# Designing a minibinder for a Buchnera iron-trafficking protein

A proline stands out at this site, set in a target loop with binder side chains gathered around it. The target is the probable Fe(2+)-trafficking protein of Buchnera aphidicola subsp. Acyrthosiphon pisum, and the starting design is a helical minibinder of 85 residues. All structures and binding outcomes here are computed, not measured.

Target sequence: MNRIIFCTFFKKKSEGQDFQSYPGKLGKKIYDQISKKAWEKWIEKQTILINEENLNMFNLEHRKKIEKYMKLFLFKK

Starting binder: MSVLEEVIEKSDRLLELAEEEDVKGMLKVFEEAEKLLFDNKFFREGFKFLNVHDMVKGGELSKDESRIKVKELKRLVEEGKKALQ

Folding the sequences together gives this model.
């Protein structure tokens, strides 16, 4: 039986993720409010951003930048 | 040995370390896997490894949860390897 949540990204009832996919309190918020399909859309966008901006995932500032983009993408009004 | 085959081997090592509850060992192997994935532009897989790595580092996962998540990472890499063939 699939978990149904109200997805903040799509603004409608959608299938939730099976488990928390991102660490910490932000990860809990994403699990509660972001659907499986919306999360996969973020993953696709993240790949594009890494390539377009030549981001290095070993660079702390670049990881902070990606997290900022994630919040804007998933929760922007 | 291809990059993804090497990452699969690191996933198997992670499962062994999770069973032994050797968190420090797991963190080191996660770093190695992530370097392989990101250096070779496997960003989807690399990001998923990084997220589980951070959960393990933060003590967010039980032994069983860690094993489940690592098995899912291994499956993801196997699917990626198969798609390249």
């Amino acid at each position: 039986m699939n978990r149904i949540i109200f997805c903040t990204f799509f603004k409608k009832k959608s299938e939730g993720q099976d488990f928390q996919s991102y660490p910490g309190k932000l990860g809990k918020k994403i699990y509660d409010q972001i659907s499986k399909k919306a999360w996969e859309k973020w993953i696709e966008k993240q790949t594009i951003l890494i390539n377009e901006e030549n981001l290095n995932m070993f660079n702390l500032e670049h990881r902070k930048k990606i997290e900022k983009y994630m919040k804007l993408f998933l929760f922007k009004k | 040995m291809s990059v993804l085959e090497e990452v699969i081997e690191k996933s198997d090592r992670l499962l062994e370390l999770a069973e032994e509850e050797d968190v420090k060992g797991m963190l080191k192997v996660f770093e190695e896997a992530e370097k392989l994935l990101f250096d070779n532009k496997f960003f989807r897989e690399g990001f998923k490894f990084l997220n589980v790595h951070d959960m393990v580092k933060g003590g967010e996962l039980s032994k069983d949860e860690s094993r489940i998540k690592v098995k899912e990472l291994k499956r993801l890499v196997e699917e990626g390897k198969k798609a390249l063939q």

The proline, P23, belongs to the target loop running from F19 to G24. The site also includes a helical face bearing target E40, I43, Q46 and I50, and another loop bearing target M57 and F58. Each variant edits the baseline, meaning the best binder so far.

## N51T

Would N51T hurt how this binder sticks to the target? No, it likely has no real effect, and the baseline stays. In binder helix 3, asparagine touches target Y22 and P23 and hydrogen-bonds to the S21 backbone. Threonine adds contact with target Q20 and a bond to the Y22 backbone. However, the pose shifts and the salt bridges to target E40 disappear, perhaps cancelling the gain.

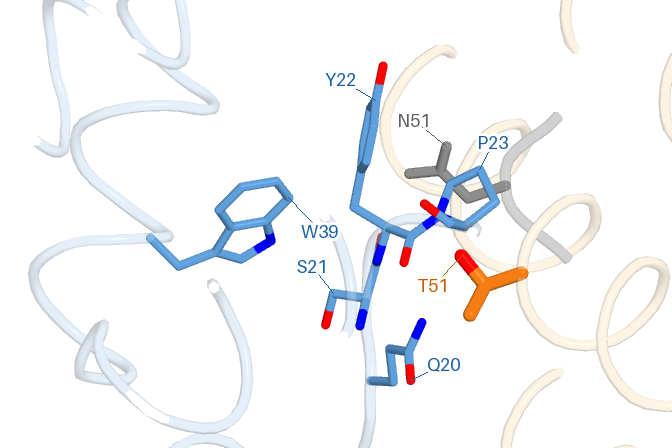
N51T beside target Q20, S21, Y22, P23 and W39, with the old side chain gray, the new one orange and target residues blue. Throughout, dashed lines are the polar contacts of just the one model drawn; the discussion ignores those that don't recur across predictions.

## G25E

Is it true that G25E would boost affinity? False; predicted affinity stays level, and the edit is dropped. Neither glycine nor glutamate makes lasting contact with the target from this helix 2 position, which may explain the indifference.

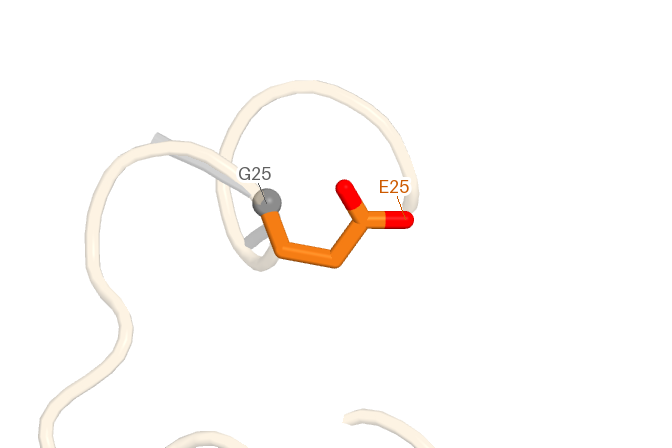
G25E, with no target residue near enough to draw.

## L50W

Which way does binding move with L50W? Sharply downward, in the prediction. The helix 3 leucine only grazes target M57 and R63, yet with tryptophan the binder cannot be placed reliably. The bulky double ring may not fit, and leucine stays.

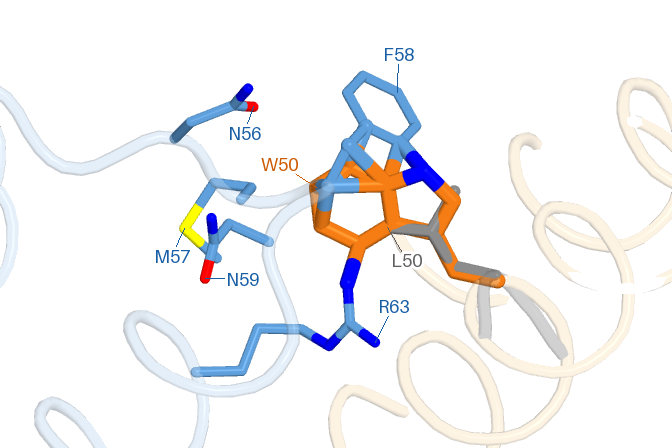
L50W near target M57, F58 and R63, with the old binder overlaid on the new pose.

## E60K

Would the E60K variant outcompete the baseline? No, it is expected to lose badly. From a binder loop, glutamate rests against target P23 and hydrogen-bonds to the G24 backbone. Lysine leaves the binding arrangement uncertain, possibly because its side chain cannot accept a hydrogen bond from a backbone NH.

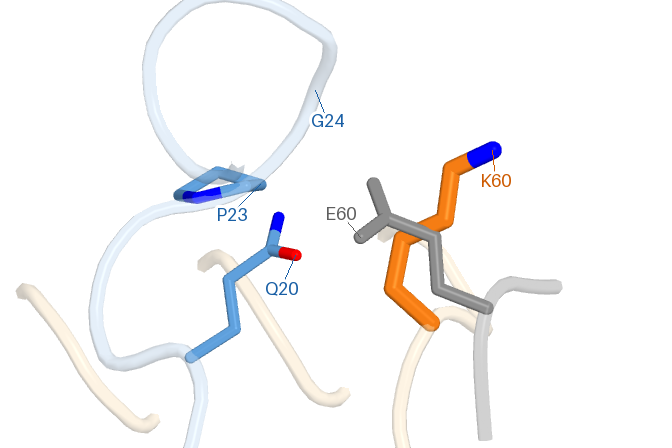
E60K beside target Q20, P23 and G24.

## M55Q

Is M55Q tolerated without loss of affinity? No, the predicted loss is large. Methionine in helix 3 lies along target Q20 through P23, whereas the glutamine variant finds no dependable pose. The two side chains are similar in length, so added polarity is the likelier problem.

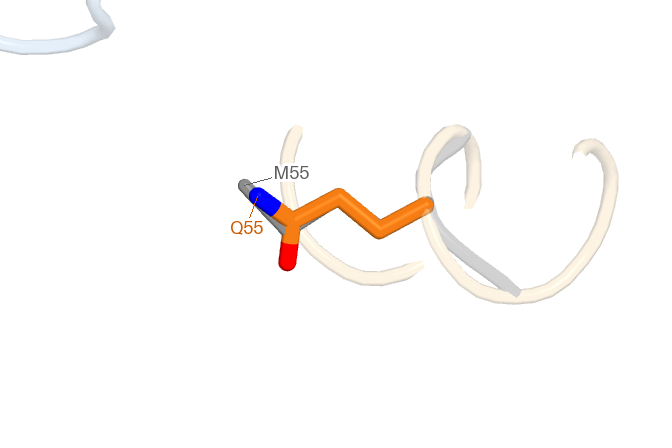
M55Q, with the old binder overlaid on the new pose and no target residue close enough to show.

## N51Q

Would N51Q weaken the binder's hold? Yes, it is predicted to hurt greatly. Asparagine bonds to the target's S21 backbone, but glutamine yields no trustworthy complex. It carries the same amide one carbon farther out, suggesting that room beside this loop is limited.

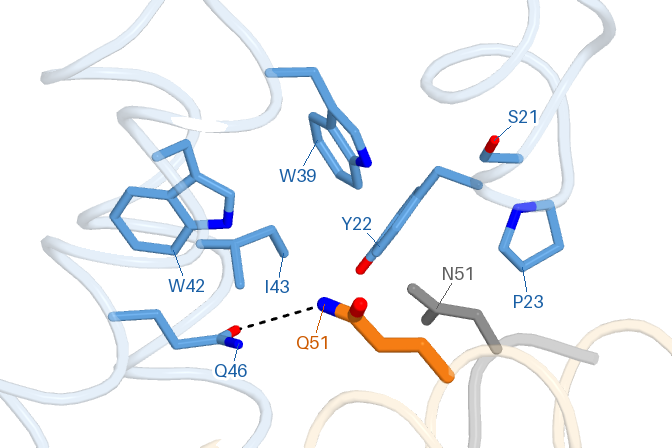
N51Q among target residues including S21, Y22, P23 and W39.

## K69L

True or false: would K69L raise affinity? True, modelled affinity goes up, and this variant becomes the baseline. In helix 4, lysine's hydrogen bond to the target's Q20 backbone gives way to leucine's contact with target F19. Covering that aromatic ring with a nonpolar side chain plausibly outweighs losing both the bond and the contact between binder M55 and target Y22.

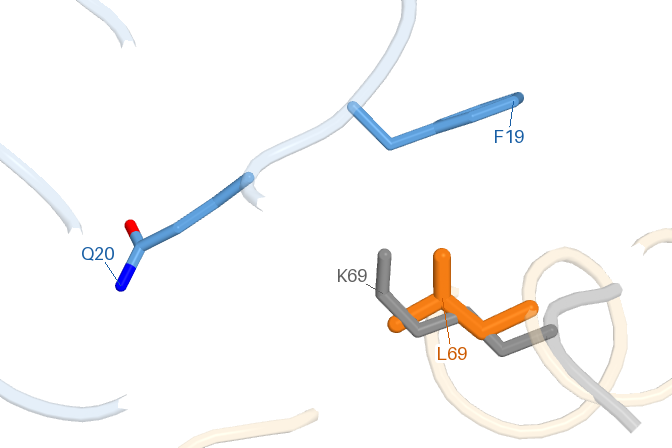
K69L beside target F19 and Q20.

## F43Y+N51L

In which direction does F43Y+N51L take binding? Downward: predicted binding deteriorates severely. In the baseline's helix 3, F43 meets target T47, I50 and N51, while the binder's own N51 bonds to the target's S21 backbone. The variant has no reliable placement. Either the added hydroxyl or the replacement of a small polar amide could be responsible.

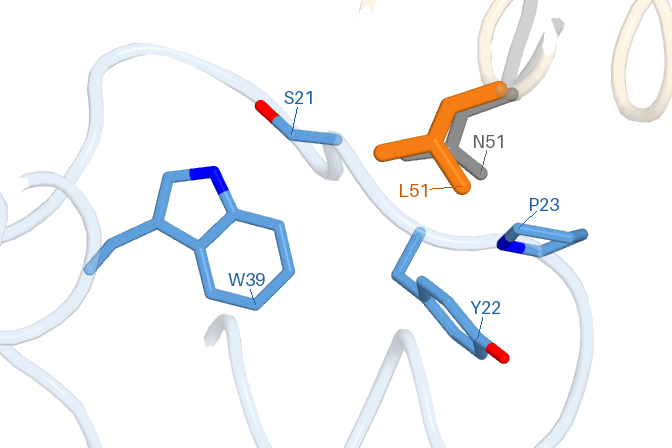
The N51L edit beside target S21, Y22, P23 and W39.

## E60Q+I68Y

Would E60Q+I68Y beat the baseline to the target? No, it is predicted to lose by a wide margin. Binder E60 engages target P23 and G24, and I68 in helix 4 touches target F19, but the variant's contacts cannot be assigned with confidence. Lost charge and crowding by tyrosine are both plausible causes, and this pairing cannot separate them.

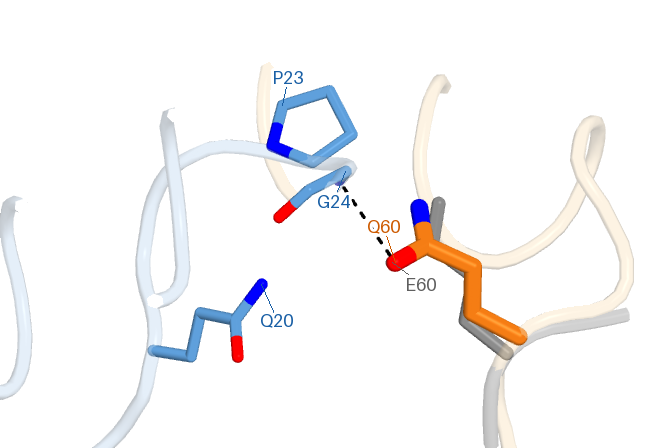
The E60Q edit beside target Q20, P23 and G24.

## M55N

Can the binder take M55N and keep its affinity? No, computed affinity falls steeply. Methionine's contacts with target Q20, S21 and P23 give way to an uncertain pose. Asparagine is polar, like glutamine, strengthening the inference that this position needs a nonpolar surface.

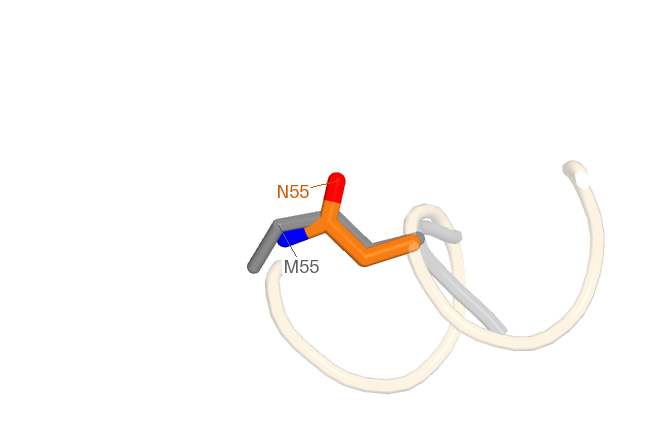
M55N, with the old binder superimposed on the new pose and no target residue within drawing range.

## E72W

Would E72W harm binding? Yes, the predicted harm is large. Glutamate in helix 4 sits against target F19. Although tryptophan might seem a natural partner for that ring, no convincing complex emerges. Its bulk or the loss of charge may be to blame.

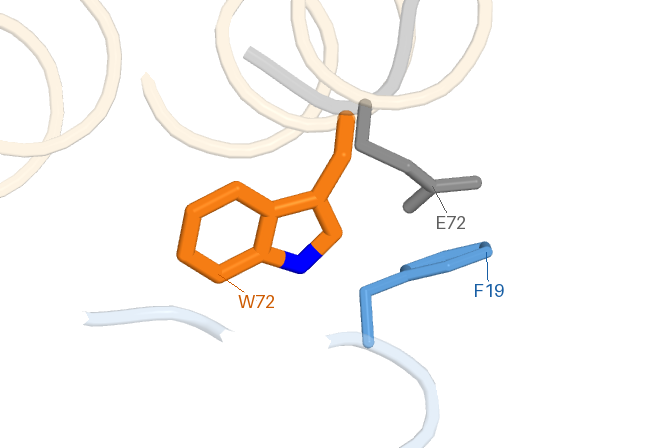
E72W beside target F19.

## E34V+M55F

Is it true that E34V+M55F would strengthen binding? False; predicted affinity is about level, and neither edit is kept. Valine in helix 2 touches target F58, as glutamate does. Phenylalanine preserves methionine's loop contacts and adds target Y22, consistent with a nonpolar preference at binder position 55. Other changes may offset each other: binder F47 gains target T47 and I50, while binder F38 loses target M57 and F58.

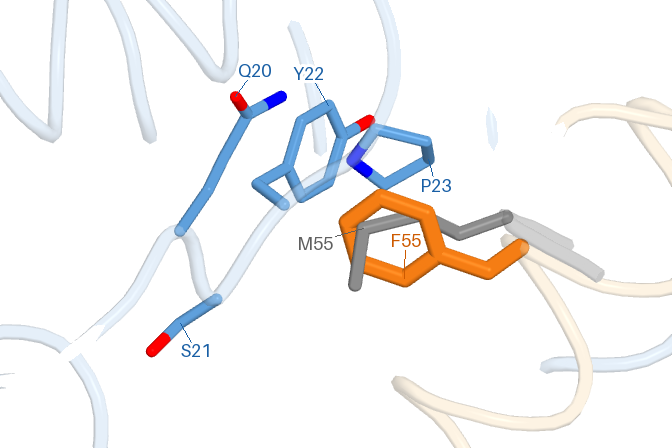
The M55F edit beside target Q20, S21, Y22 and P23.

## L69R

Which way does L69R shift binding? Upward: predicted binding improves greatly, making this the new baseline. Arginine keeps leucine's contact with target F19 and restores the bond to the Q20 backbone that lysine makes. Its long stem and flat, hydrogen-donating tip apparently let it do both jobs. Binder F47 also trades target I43 for I50.

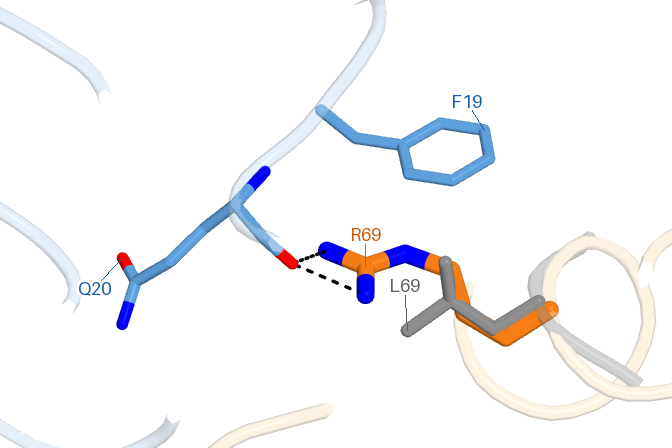
L69R beside target F19 and Q20.

## N51H

Would the N51H variant outcompete the baseline? No, it is expected to lose. Histidine still touches target Y22 and P23 and reaches W39, but gives up the bond to the S21 backbone. Binder F43, R44 and M55 also shed contacts, suggesting that the larger ring disturbs the seating of helix 3.

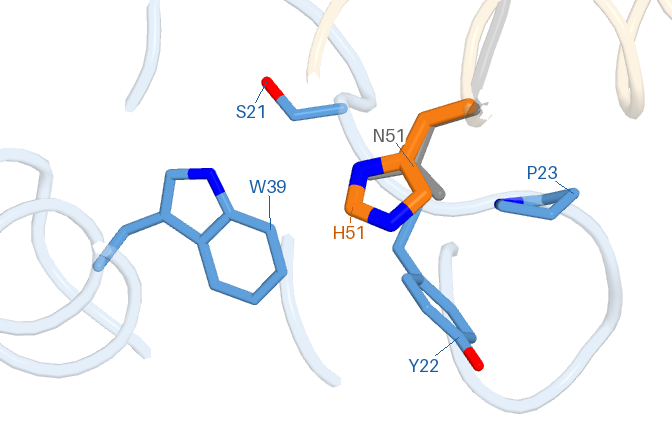
N51H beside target S21, Y22, P23 and W39.

## R69N

Is R69N tolerated with affinity intact? No, much of the predicted affinity is lost. Asparagine touches target F19 but seems too short to keep arginine's bond to the Q20 backbone. Meanwhile, binder F47 exchanges target I50 and M57 for Y22 and W39, so the disturbance extends beyond the edit.

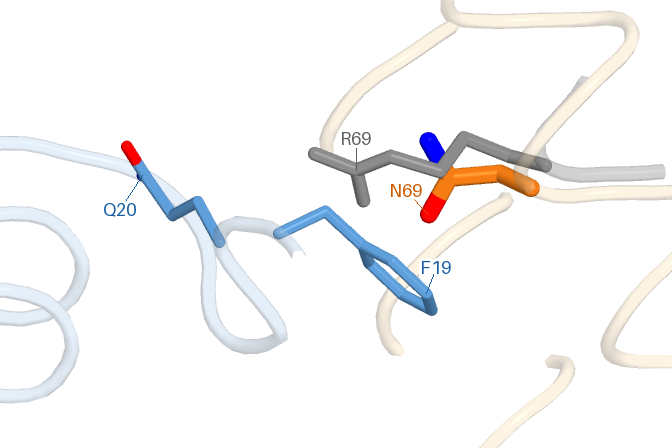
R69N beside target F19 and Q20.

## R69T

Would R69T loosen the binder's grip? Yes, it is predicted to hurt badly. Threonine merely brushes target F19 and makes no bond to Q20, probably because it lacks arginine's reach. A new contact between binder F47 and target I66 does not appear to compensate.

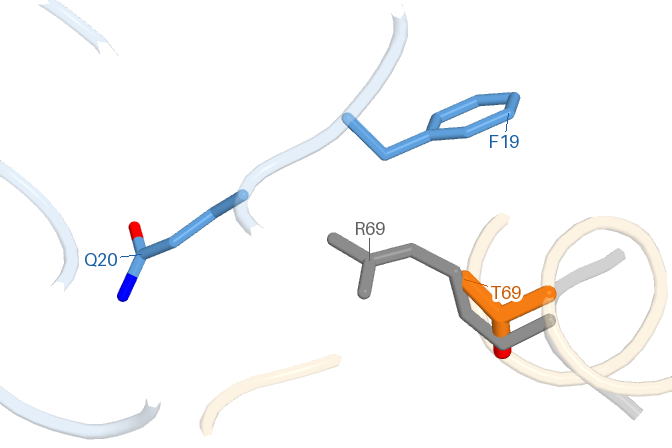
R69T beside target F19 and Q20.

## F42Y+R69Y

True or false: would F42Y+R69Y boost affinity? False; computed affinity goes down. Binder loop position 42 has no lasting target contact in either form, and Y69 keeps both the contact with target F19 and the Q20 backbone bond. These local contacts do not explain the decline. Elsewhere, binder K48 loses its salt bridge to target E40, and binder F43 leaves target N51, but neither edit can be singled out.

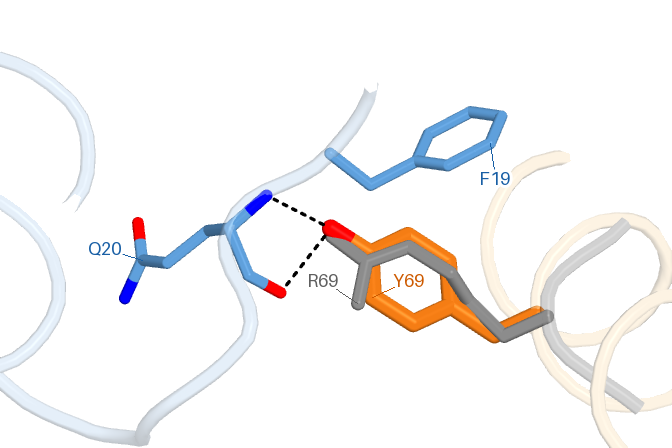
The R69Y edit beside target F19 and Q20.

## K35R+F47V

In which direction does K35R+F47V move binding? Upward: predicted binding improves greatly, and both edits join the baseline. In helix 2, arginine settles against target F58, which lysine only skims. In helix 3, valine meets target I43 and Q46, whereas phenylalanine meets Q46, I50 and M57.

Binder E34 gains contact with target F58, binder K48 reaches target I43, and binder R44 leaves I43 while forming a salt bridge with target E44. Binder N51 loses its bond to target S21 and its contact with P23. Better coverage of F58 or a reseated helix 3 could explain the gain, but neither edit is tested alone.

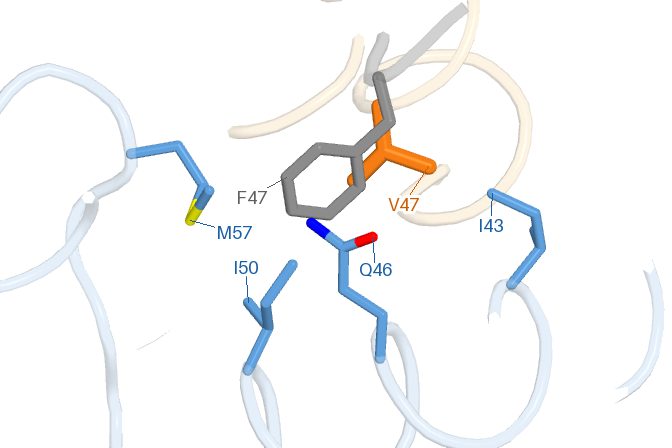
The F47V edit beside target I43, Q46, I50 and M57.

## The resulting binder: K35R+F47V+K69R

Which design is best overall? It is K35R+F47V+K69R, with position 69 reached by way of leucine. It is predicted to bind far better than the starting design, and its interface is modelled with confidence.

Final binder: MSVLEEVIEKSDRLLELAEEEDVKGMLKVFEEAERLLFDNKFFREGVKFLNVHDMVKGGELSKDESRIRVKELKRLVEEGKKALQ

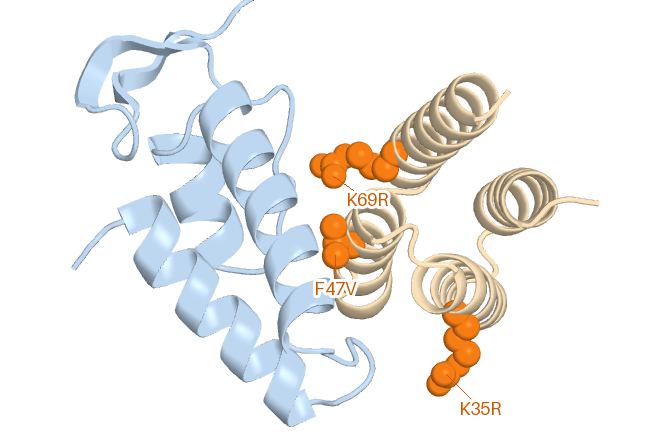
The whole final complex, with the target pale blue, the binder pale orange and side chains that differ from the start as orange spheres.

What does this target want from a binder? Along the proline loop, the predictions favor arginine at binder position 69, covering target F19 and bonding to the Q20 backbone. They also favor a sizeable nonpolar side chain at binder position 55, a small polar one at 51, and glutamate at 60 to meet the target's G24 backbone.

On the target's helical face, they favor nonpolar contact from binder F43 and V47, with binder R44 and K48 pairing with the acidic patch at target E40 and E44. Binder E34, R35, F38 and L50 cover the target loop at M57 and F58. The support for binder R35 and V47 applies only to the pair.

The predictions argue against tryptophan at binder positions 50 and 72, lysine at 60, polar amides at 55, larger side chains at 51 and short polar ones at 69.